# Editing a nanobody against 7,8-dihydroneopterin aldolase

The target is 7,8-dihydroneopterin aldolase from Acidobacteriota.

Target sequence: MDQVFIHRLETYCIVGVNPWEREVQQKVCLDIVMDCSTREAAADDDMAKAVDYRAVAKAVLDLVTNSRFYLVEALAEAVAKLILEVQPRVQAVTVTVSKPGAVRFAQEVGVRIRREREKPQ

Starting nanobody, numbered sequentially rather than by an antibody scheme: EVQLVESGGGLVQTGGSLRLSCTASGSGFDFLYQGWYRQVPGTQYELVAGITIGGLKYYEDSVKGRFTISRDNAKNTLYLQMNSLKPEDTGMYYCAGLSIYSSTFSWGQGTQVTVSS

Structure prediction before any mutation:
Amino acid sequence: MDQVFIHRLETYCIVGVNPWEREVQQKVCLDIVMDCSTREAAADDDMAKAVDYRAVAKAVLDLVTNSRFYLVEALAEAVAKLILEVQPRVQAVTVTVSKPGAVRFAQEVGVRIRREREKPQ
Amino acid sequence: EVQLVESGGGLVQTGGSLRLSCTASGSGFDFLYQGWYRQVPGTQYELVAGITIGGLKYYEDSVKGRFTISRDNAKNTLYLQMNSLKPEDTGMYYCAGLSIYSSTFSWGQGTQVTVSS
Repeated sequence: MDQVFIHRLETYCIVGVNPWEREVQQKVCLDIVMDCSTREAAADDDMAKAVDYRAVAKAVLDLVTNSRFYLVEALAEAVAKLILEVQPRVQAVTVTVSKPGAVRFAQEVGVRIRREREKPQ
Repeated sequence: EVQLVESGGGLVQTGGSLRLSCTASGSGFDFLYQGWYRQVPGTQYELVAGITIGGLKYYEDSVKGRFTISRDNAKNTLYLQMNSLKPEDTGMYYCAGLSIYSSTFSWGQGTQVTVSS
């Protein structure tokens, strides 16, 4: 399946369980991969039929910057849900949330999740 | 624990208008994202309109130009102004929100909108 992606979207937010983490913003980096067909947009050269990656990036930054989750897993889940809600053409999203420099001797640590659009109840 | 209560639904003729309201009560009134959803029985929920905490707005293609989402933070109330209503807009309308403290959505009980020809 075709993919639209946003690579290394960076911002700061409150995240973590330690008391000091509740008071100090930490740098987080997001990688977003959205599974969708690009054929219809390309056929007509029509932006209205494309996934709007600028709108996605803006919405994700707004969410993350204002979030206060304890776990990067919860942050990643919230980001994935937001994208699926605001971009109906996206069939599945892979979200990676990482904390650069958070662990000595590791360049970054984090979580990668994949969420597919759920079927009707 | 946040509770969402919709109101403003009803019966209206084609071309008419309705304004839906969704009032949040309890704790945690800060939402990272809120939206209006609708459902025709036997189908999945469809996003009608959404708004982020920063005020970015999203609309399903069939309602663009006719519906307007807005939020009054002082009243903890989300609105959906629905103009130029069509029979295809008929359905159960729900408000939902992703709170600043939870990765799961809170949902209201819904309000019925019926558009007659």

All structures and outcomes here are computed predictions, plausible but untested by experiment.

## CDR3 and CDR2 along the target's helices

What happens when the binder's CDR3 takes Leu98Asn and Ser103Arg? The variant ranks lower than the starting design, which remains the running best. Leu98 packs against target Ala78, while Ser103 touches target Ala74 and Glu77 and hydrogen-bonds through its backbone to Lys81. After the edits, the binder has no reliable placement. A polar amide and a long, charged side chain may both be poor partners for these helix alanines, but this step cannot separate them.

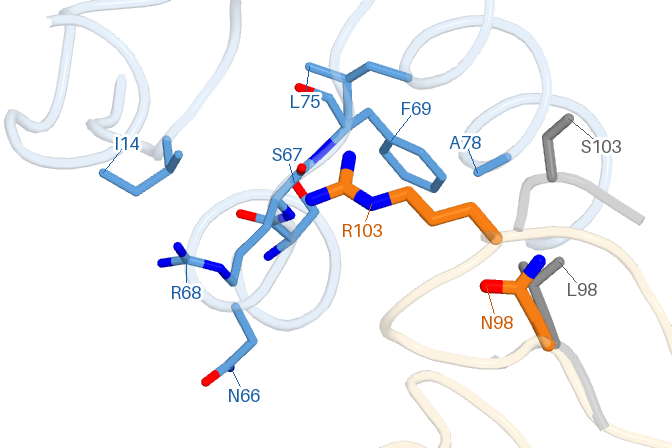
Ser103Arg and Leu98Asn laid onto the earlier pose near target Phe69, Leu75 and Ala78, with old side chains in gray, new ones in orange and target residues in blue. Here and below, any dashes link polar atoms that lie close in one sampled model; the text counts only contacts that most of the models share.

How does Tyr58Phe in CDR2 fare? The modelled interface improves, and this becomes the running best. The tyrosine rests on target Val86; phenylalanine keeps that contact and adds Ala59, although binder Ser103 slips off Ala74. Removing the hydroxyl probably lets the ring settle more comfortably among these nonpolar side chains.

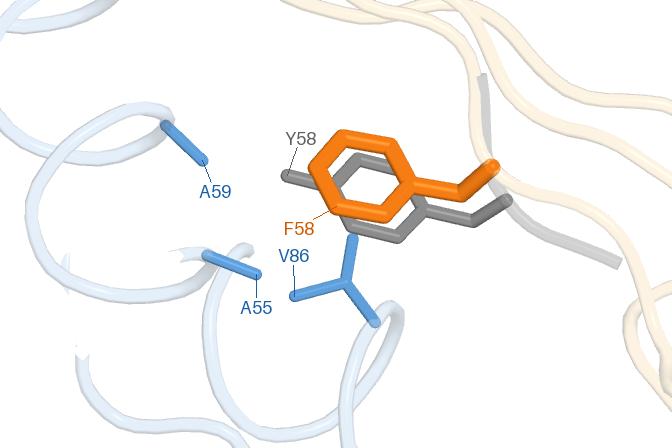
Tyr58Phe with target Ala55, Ala59 and Val86.

## Side chains across the three CDRs

What comes of pairing Leu32Arg in CDR1 with Ser103Thr in CDR3? The predicted effect is strongly negative. Leu32 normally nestles among target Leu63, Asn66, Ser67 and Phe69, and Ser103 meets Glu77 and Lys81, but the variant finds no dependable pose. Putting a charge between a leucine and a phenylalanine is a plausible cause, though the branched threonine may contribute.

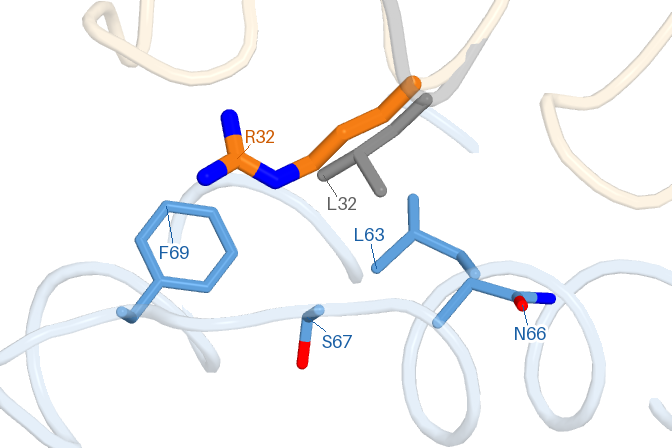
Leu32Arg with target Leu63, Asn66, Ser67 and Phe69.

How does CDR3 respond to Ile100Trp and Ser103Trp? The design underperforms badly in silico. In the running best, Ile100 leans on target Arg68 and Ser103 sits against Glu77 and Lys81. With the tryptophans, the model cannot place the binder with confidence, perhaps because the loop lacks room for so much added bulk.

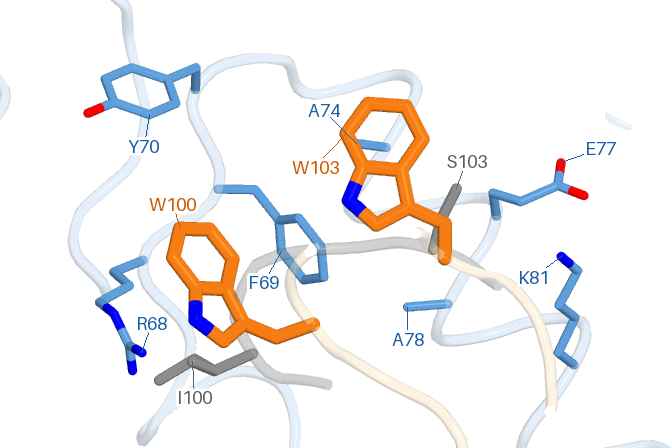
Ser103Trp and Ile100Trp with target residues including Arg68, Phe69, Glu77 and Lys81.

What does Phe58Pro do in CDR2? It is predicted to destabilize the complex severely. The phenyl ring lies on target Ala59 and Val86, and with proline no convincing pose remains. Proline has a much shorter reach and lacks a backbone NH, so it may both abandon this patch and disturb the binder's strand.

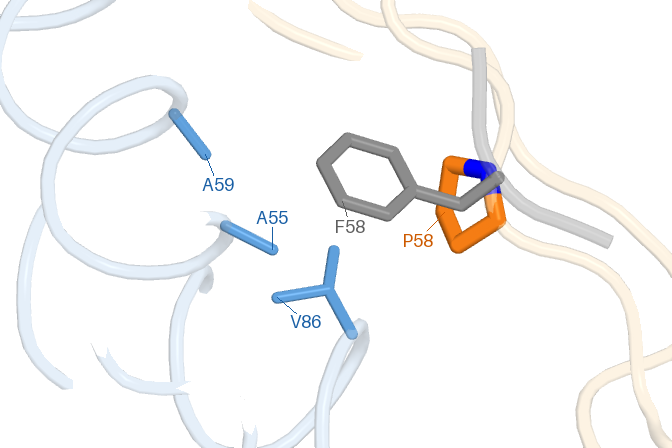
Phe58Pro with target Ala55, Ala59 and Val86.

Where does Tyr33Lys in CDR1, together with Phe58Tyr, leave the design? It ranks far lower. Tyr33 covers target Leu82 and Val86, and Phe58 covers Ala59 and Val86; the variant's placement is uncertain. Restoring Tyr58 undoes an earlier gain, but the starting design docks with that tyrosine. This points to Lys33, whose charge probably suits the hydrophobic surface poorly.

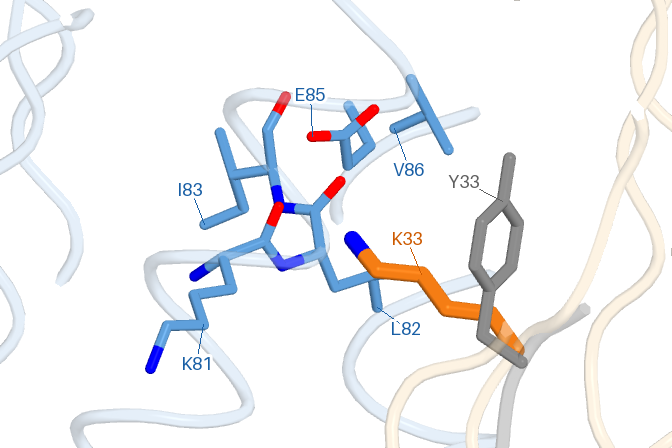
Tyr33Lys laid onto the earlier pose, with target residues including Leu82, Glu85 and Val86.

## The tip of CDR3 and its partners in CDR2

What is the effect of Ser99Phe in CDR3? The ranking is essentially unchanged, and the running best keeps its serine. Ser99 only grazes target Phe69, and the phenylalanine finds no lasting partner. Nearby, binder Ser103 regains target Ala74 but loses its backbone hydrogen bond to Lys81. A large hydrophobic group seems to offer little where it does not engage the target.

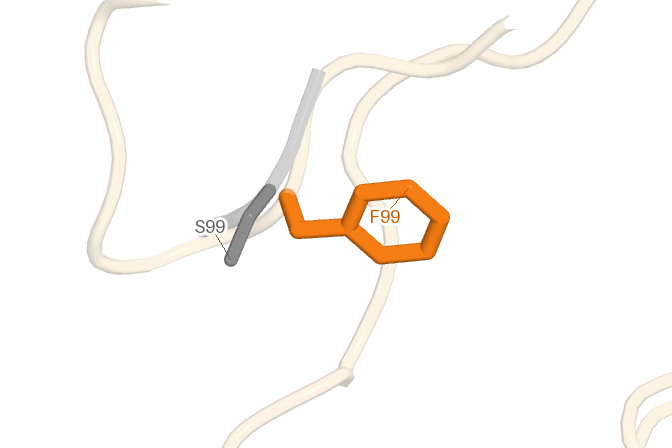
Ser99Phe, with no target residue close enough to be drawn.

What follows from Gly54Tyr in CDR2 and Ser103Tyr in CDR3? The modelled interface deteriorates. The binder adopts a different pose, and position 54 gives up its backbone hydrogen bond to target Asp62 without a steady replacement. Position 103 leaves Glu77 and Lys81 for target Tyr12, Gln25 and Lys27, bonding to the last backbone to backbone. These new contacts may simply reflect rings that cannot fit the original arrangement.

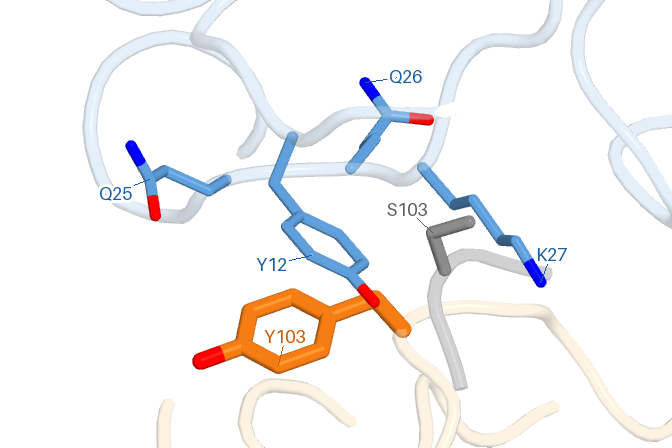
Ser103Tyr with target Tyr12, Gln25, Gln26 and Lys27, the old binder laid onto the new pose.

How do Ser99Arg, Ile100Val and Ser103Asp fare together in CDR3? Their predicted effect is negative. Arg99 loses the serine's faint touch on target Phe69, and Val100 merely brushes Arg68 and Phe69, whereas isoleucine packs on Arg68. Asp103 retains the backbone bond to target Lys81 but no longer rests on Glu77. Thinner packing and repulsion between the acids could each play a part.

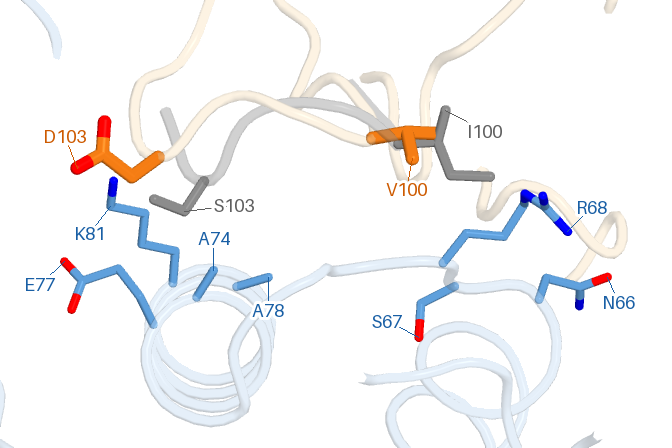
Ser103Asp and Ile100Val with target residues including Arg68, Glu77 and Lys81.

What about Leu56Ile in CDR2 with Ser103Pro in CDR3? This variant outperforms the running best by a wide margin in silico and takes its place. Ile56 keeps leucine's contact with target Lys58 and adds Asp62. Pro103 preserves the Glu77 contact and the backbone bond to Lys81 while also packing on target Ala74 and Ala78. Its compact, nonpolar ring plausibly suits the alanines and stiffens the loop, but the gain belongs to the pair of edits.

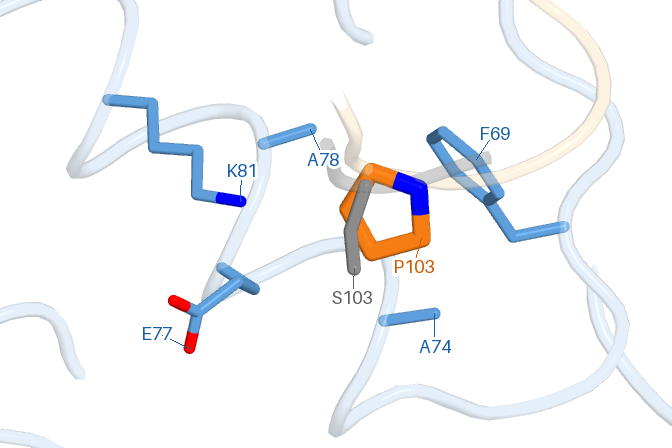
Ser103Pro with target Phe69, Ala74, Glu77, Ala78 and Lys81.

What happens with Gly54Lys in CDR2 plus Ser99Ile and Thr104Phe in CDR3? The design ranks much lower, and no trustworthy pose emerges. Beforehand, Ser99 and Thr104 only skim target Phe69 and Lys81, respectively, while the Gly54 backbone bonds to Asp62. Lysine might seem a natural partner for that acid, but a side chain could obstruct the close backbone approach. Either CDR3 edit could also be responsible.

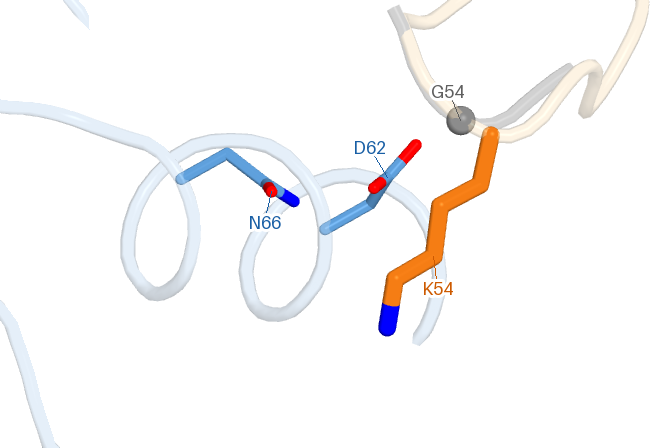
Gly54Lys with target Asp62 and Asn66.

How does the binder take Ile53Phe in CDR2 and Leu98Ser in CDR3? The modelled interface deteriorates sharply. Phe53 keeps isoleucine's contact with target Asn66 and even adds a backbone hydrogen bond to Asp62. Ser98, however, loses hold of Ala78, and binder Pro103 loses its bond to Lys81. The missing leucine packing is a likely contributor, though the edits are not tested apart.

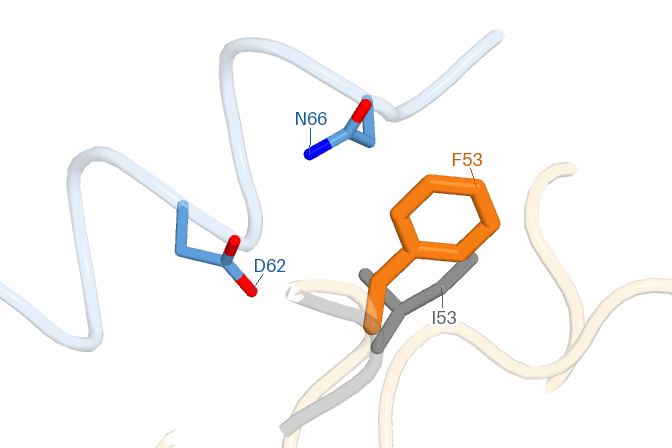
Ile53Phe with target Asp62 and Asn66.

What do Ile56Asn in CDR2 and Ser102Lys in CDR3 change? The predicted effect is about neutral, so the running best stands. Asn56 still lies against target Lys58 and replaces isoleucine's packing on Asp62 with a hydrogen bond. Lys102, like the serine, hardly reaches Phe69. The charged surroundings of position 56 appear to accept either a nonpolar side chain or a hydrogen-bond donor.

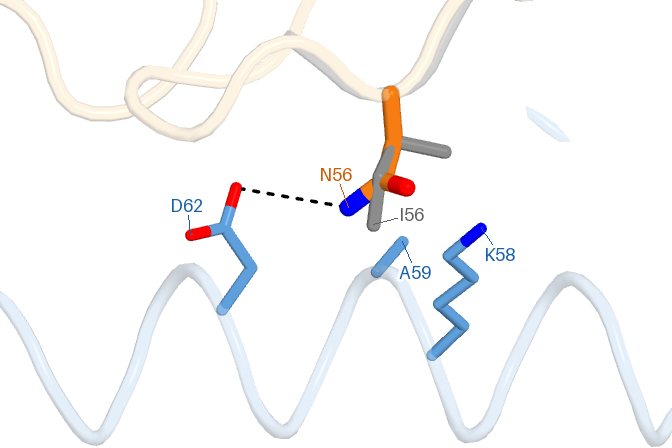
Ile56Asn with target Lys58, Ala59 and Asp62.

## The target loop around Phe69

What does Ile100His do in CDR3? It underperforms in silico. In the running best, Ile100 now makes only light contact with target Asn66 and Phe69, whereas histidine hydrogen-bonds to the Asn66 backbone. The contacts alone do not explain the decline; the new bond may fail to repay the cost of stripping water from polar groups.

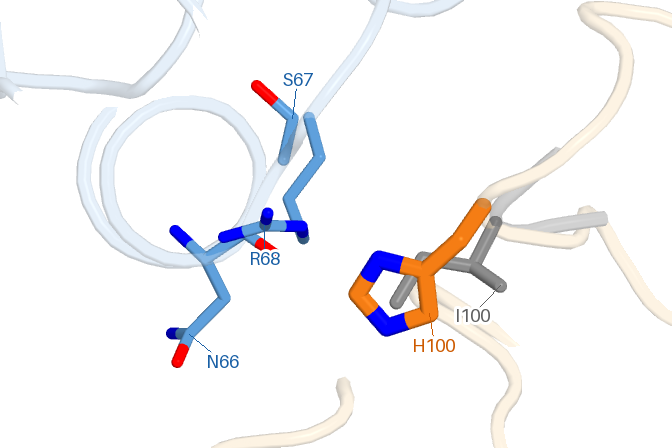
Ile100His with target Asn66, Ser67 and Arg68.

And what of Leu32Ile in CDR1? The predicted effect is large and negative. Isoleucine still meets target Leu63 and Phe69 but loses leucine's contacts with Asn66 and Ser67. The two side chains are isomers, so shape is the likely explanation: branching next to the backbone seems to fill this niche less completely.

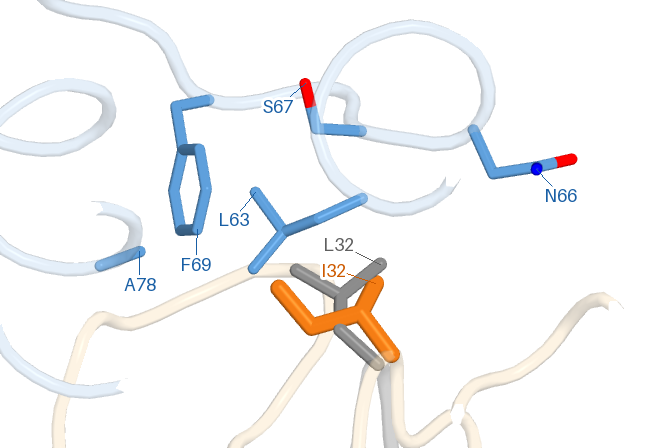
Leu32Ile with target Leu63, Asn66, Ser67, Phe69 and Ala78.

## Binder position 105 and sites in the other loops

How does Phe105Tyr in CDR3 compare with the running best? It is predicted to destabilize the complex. Phenylalanine spans target Lys81 and Glu85, while tyrosine keeps only Lys81, and binder Thr52 also loses its packing on Ala59. Although both target residues are charged, their carbon stems offer a nonpolar surface, and the hydroxyl may shift the ring off it.

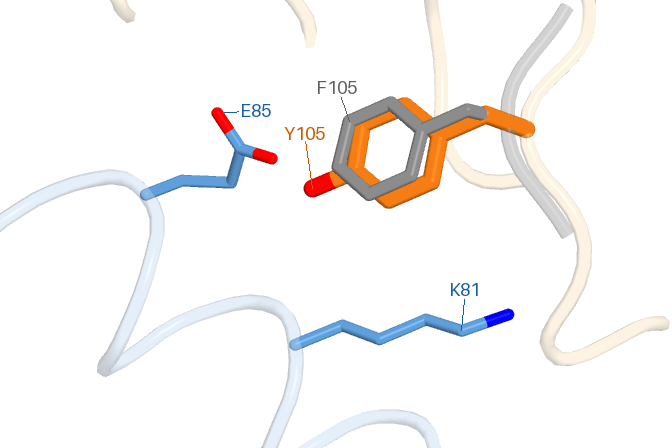
Phe105Tyr with target Lys81 and Glu85.

What results from Gly28Asn in CDR1 with Ser102Lys and Phe105Leu in CDR3? The design ranks higher and becomes the running best. Position 28 stays clear of the target, and position 102 still only brushes Phe69. Leu105 holds both Lys81 and Glu85, while binder Leu98 gains packing on Lys81 and Pro103 loses its backbone bond to it. The smaller leucine may let CDR3 settle differently, but no single edit can be credited.

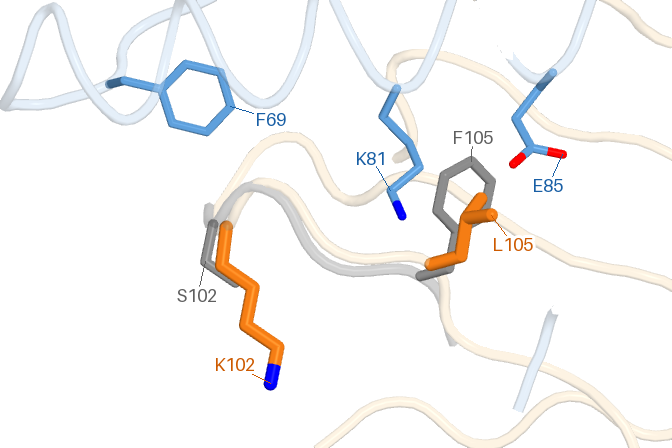
Phe105Leu and Ser102Lys with target Phe69, Lys81 and Glu85.

What happens when Thr52Asp and Gly54Met in CDR2 join Leu105Ile in CDR3? The variant ranks far lower and cannot be docked reliably. In the running best, Thr52 packs on target Ala59, both Thr52 and the Gly54 backbone hydrogen-bond to Asp62, and Leu105 covers Lys81 and Glu85. Aspartate would face a like charge, methionine could crowd the backbone contact, and isoleucine changes the packing shape. Any of these may matter.

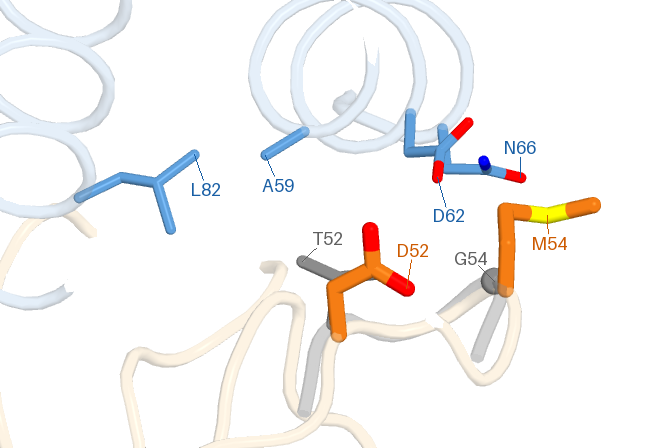
Thr52Asp and Gly54Met with target Ala59, Asp62, Asn66 and Leu82.

## The complete interface

The overall best design carries Gly28Asn, Leu56Ile, Tyr58Phe, Ser102Lys, Ser103Pro and Phe105Leu. It ranks far higher than the starting design, and its interface is predicted with confidence.

Its sequence: EVQLVESGGGLVQTGGSLRLSCTASGSNFDFLYQGWYRQVPGTQYELVAGITIGGIKFYEDSVKGRFTISRDNAKNTLYLQMNSLKPEDTGMYYCAGLSIYKPTLSWGQGTQVTVSS

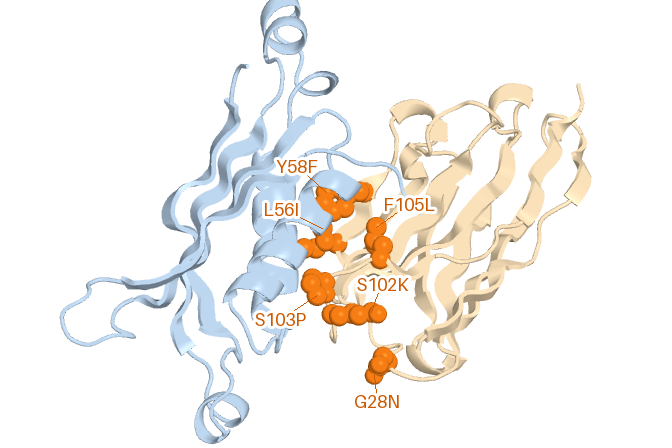
The whole final complex, with the target in pale blue, the binder in pale orange and side chains that differ from the start as orange spheres.

## What this target wants from a binder

The predictions favor closely fitted, mostly nonpolar side chains along the target's helices and the adjoining loop. The clearest preferences, drawn from single edits, are binder Leu32 against target Leu63, Asn66, Ser67 and Phe69, and binder Phe58 against target Ala55, Ala59 and Val86. Binder Tyr33 on target Leu82, Glu85 and Val86 also appears worth keeping.

In CDR3, the favored arrangement places Leu98 on target Ala78 and Lys81, Pro103 on Ala74, Glu77 and Ala78, and Leu105 on Lys81 and Glu85, though this evidence comes from combined edits. Polar anchors complete the modelled interface: binder Thr52 and the Gly54 backbone bond to target Asp62, and framework Tyr37, never edited, bonds to Glu85. Binder positions 56, 99 and 102 appear more tolerant.

The predictions argue against isoleucine at binder position 32, proline at 58, histidine at 100 and an added hydroxyl on the ring at 58 or 105. With less certainty, they discourage charges at 32, 33 and 52, polar residues at 98, large side chains at 54, and bulky or charged ones at 103. Across these steps, preserving snug packing tends to count for more than gaining a hydrogen bond.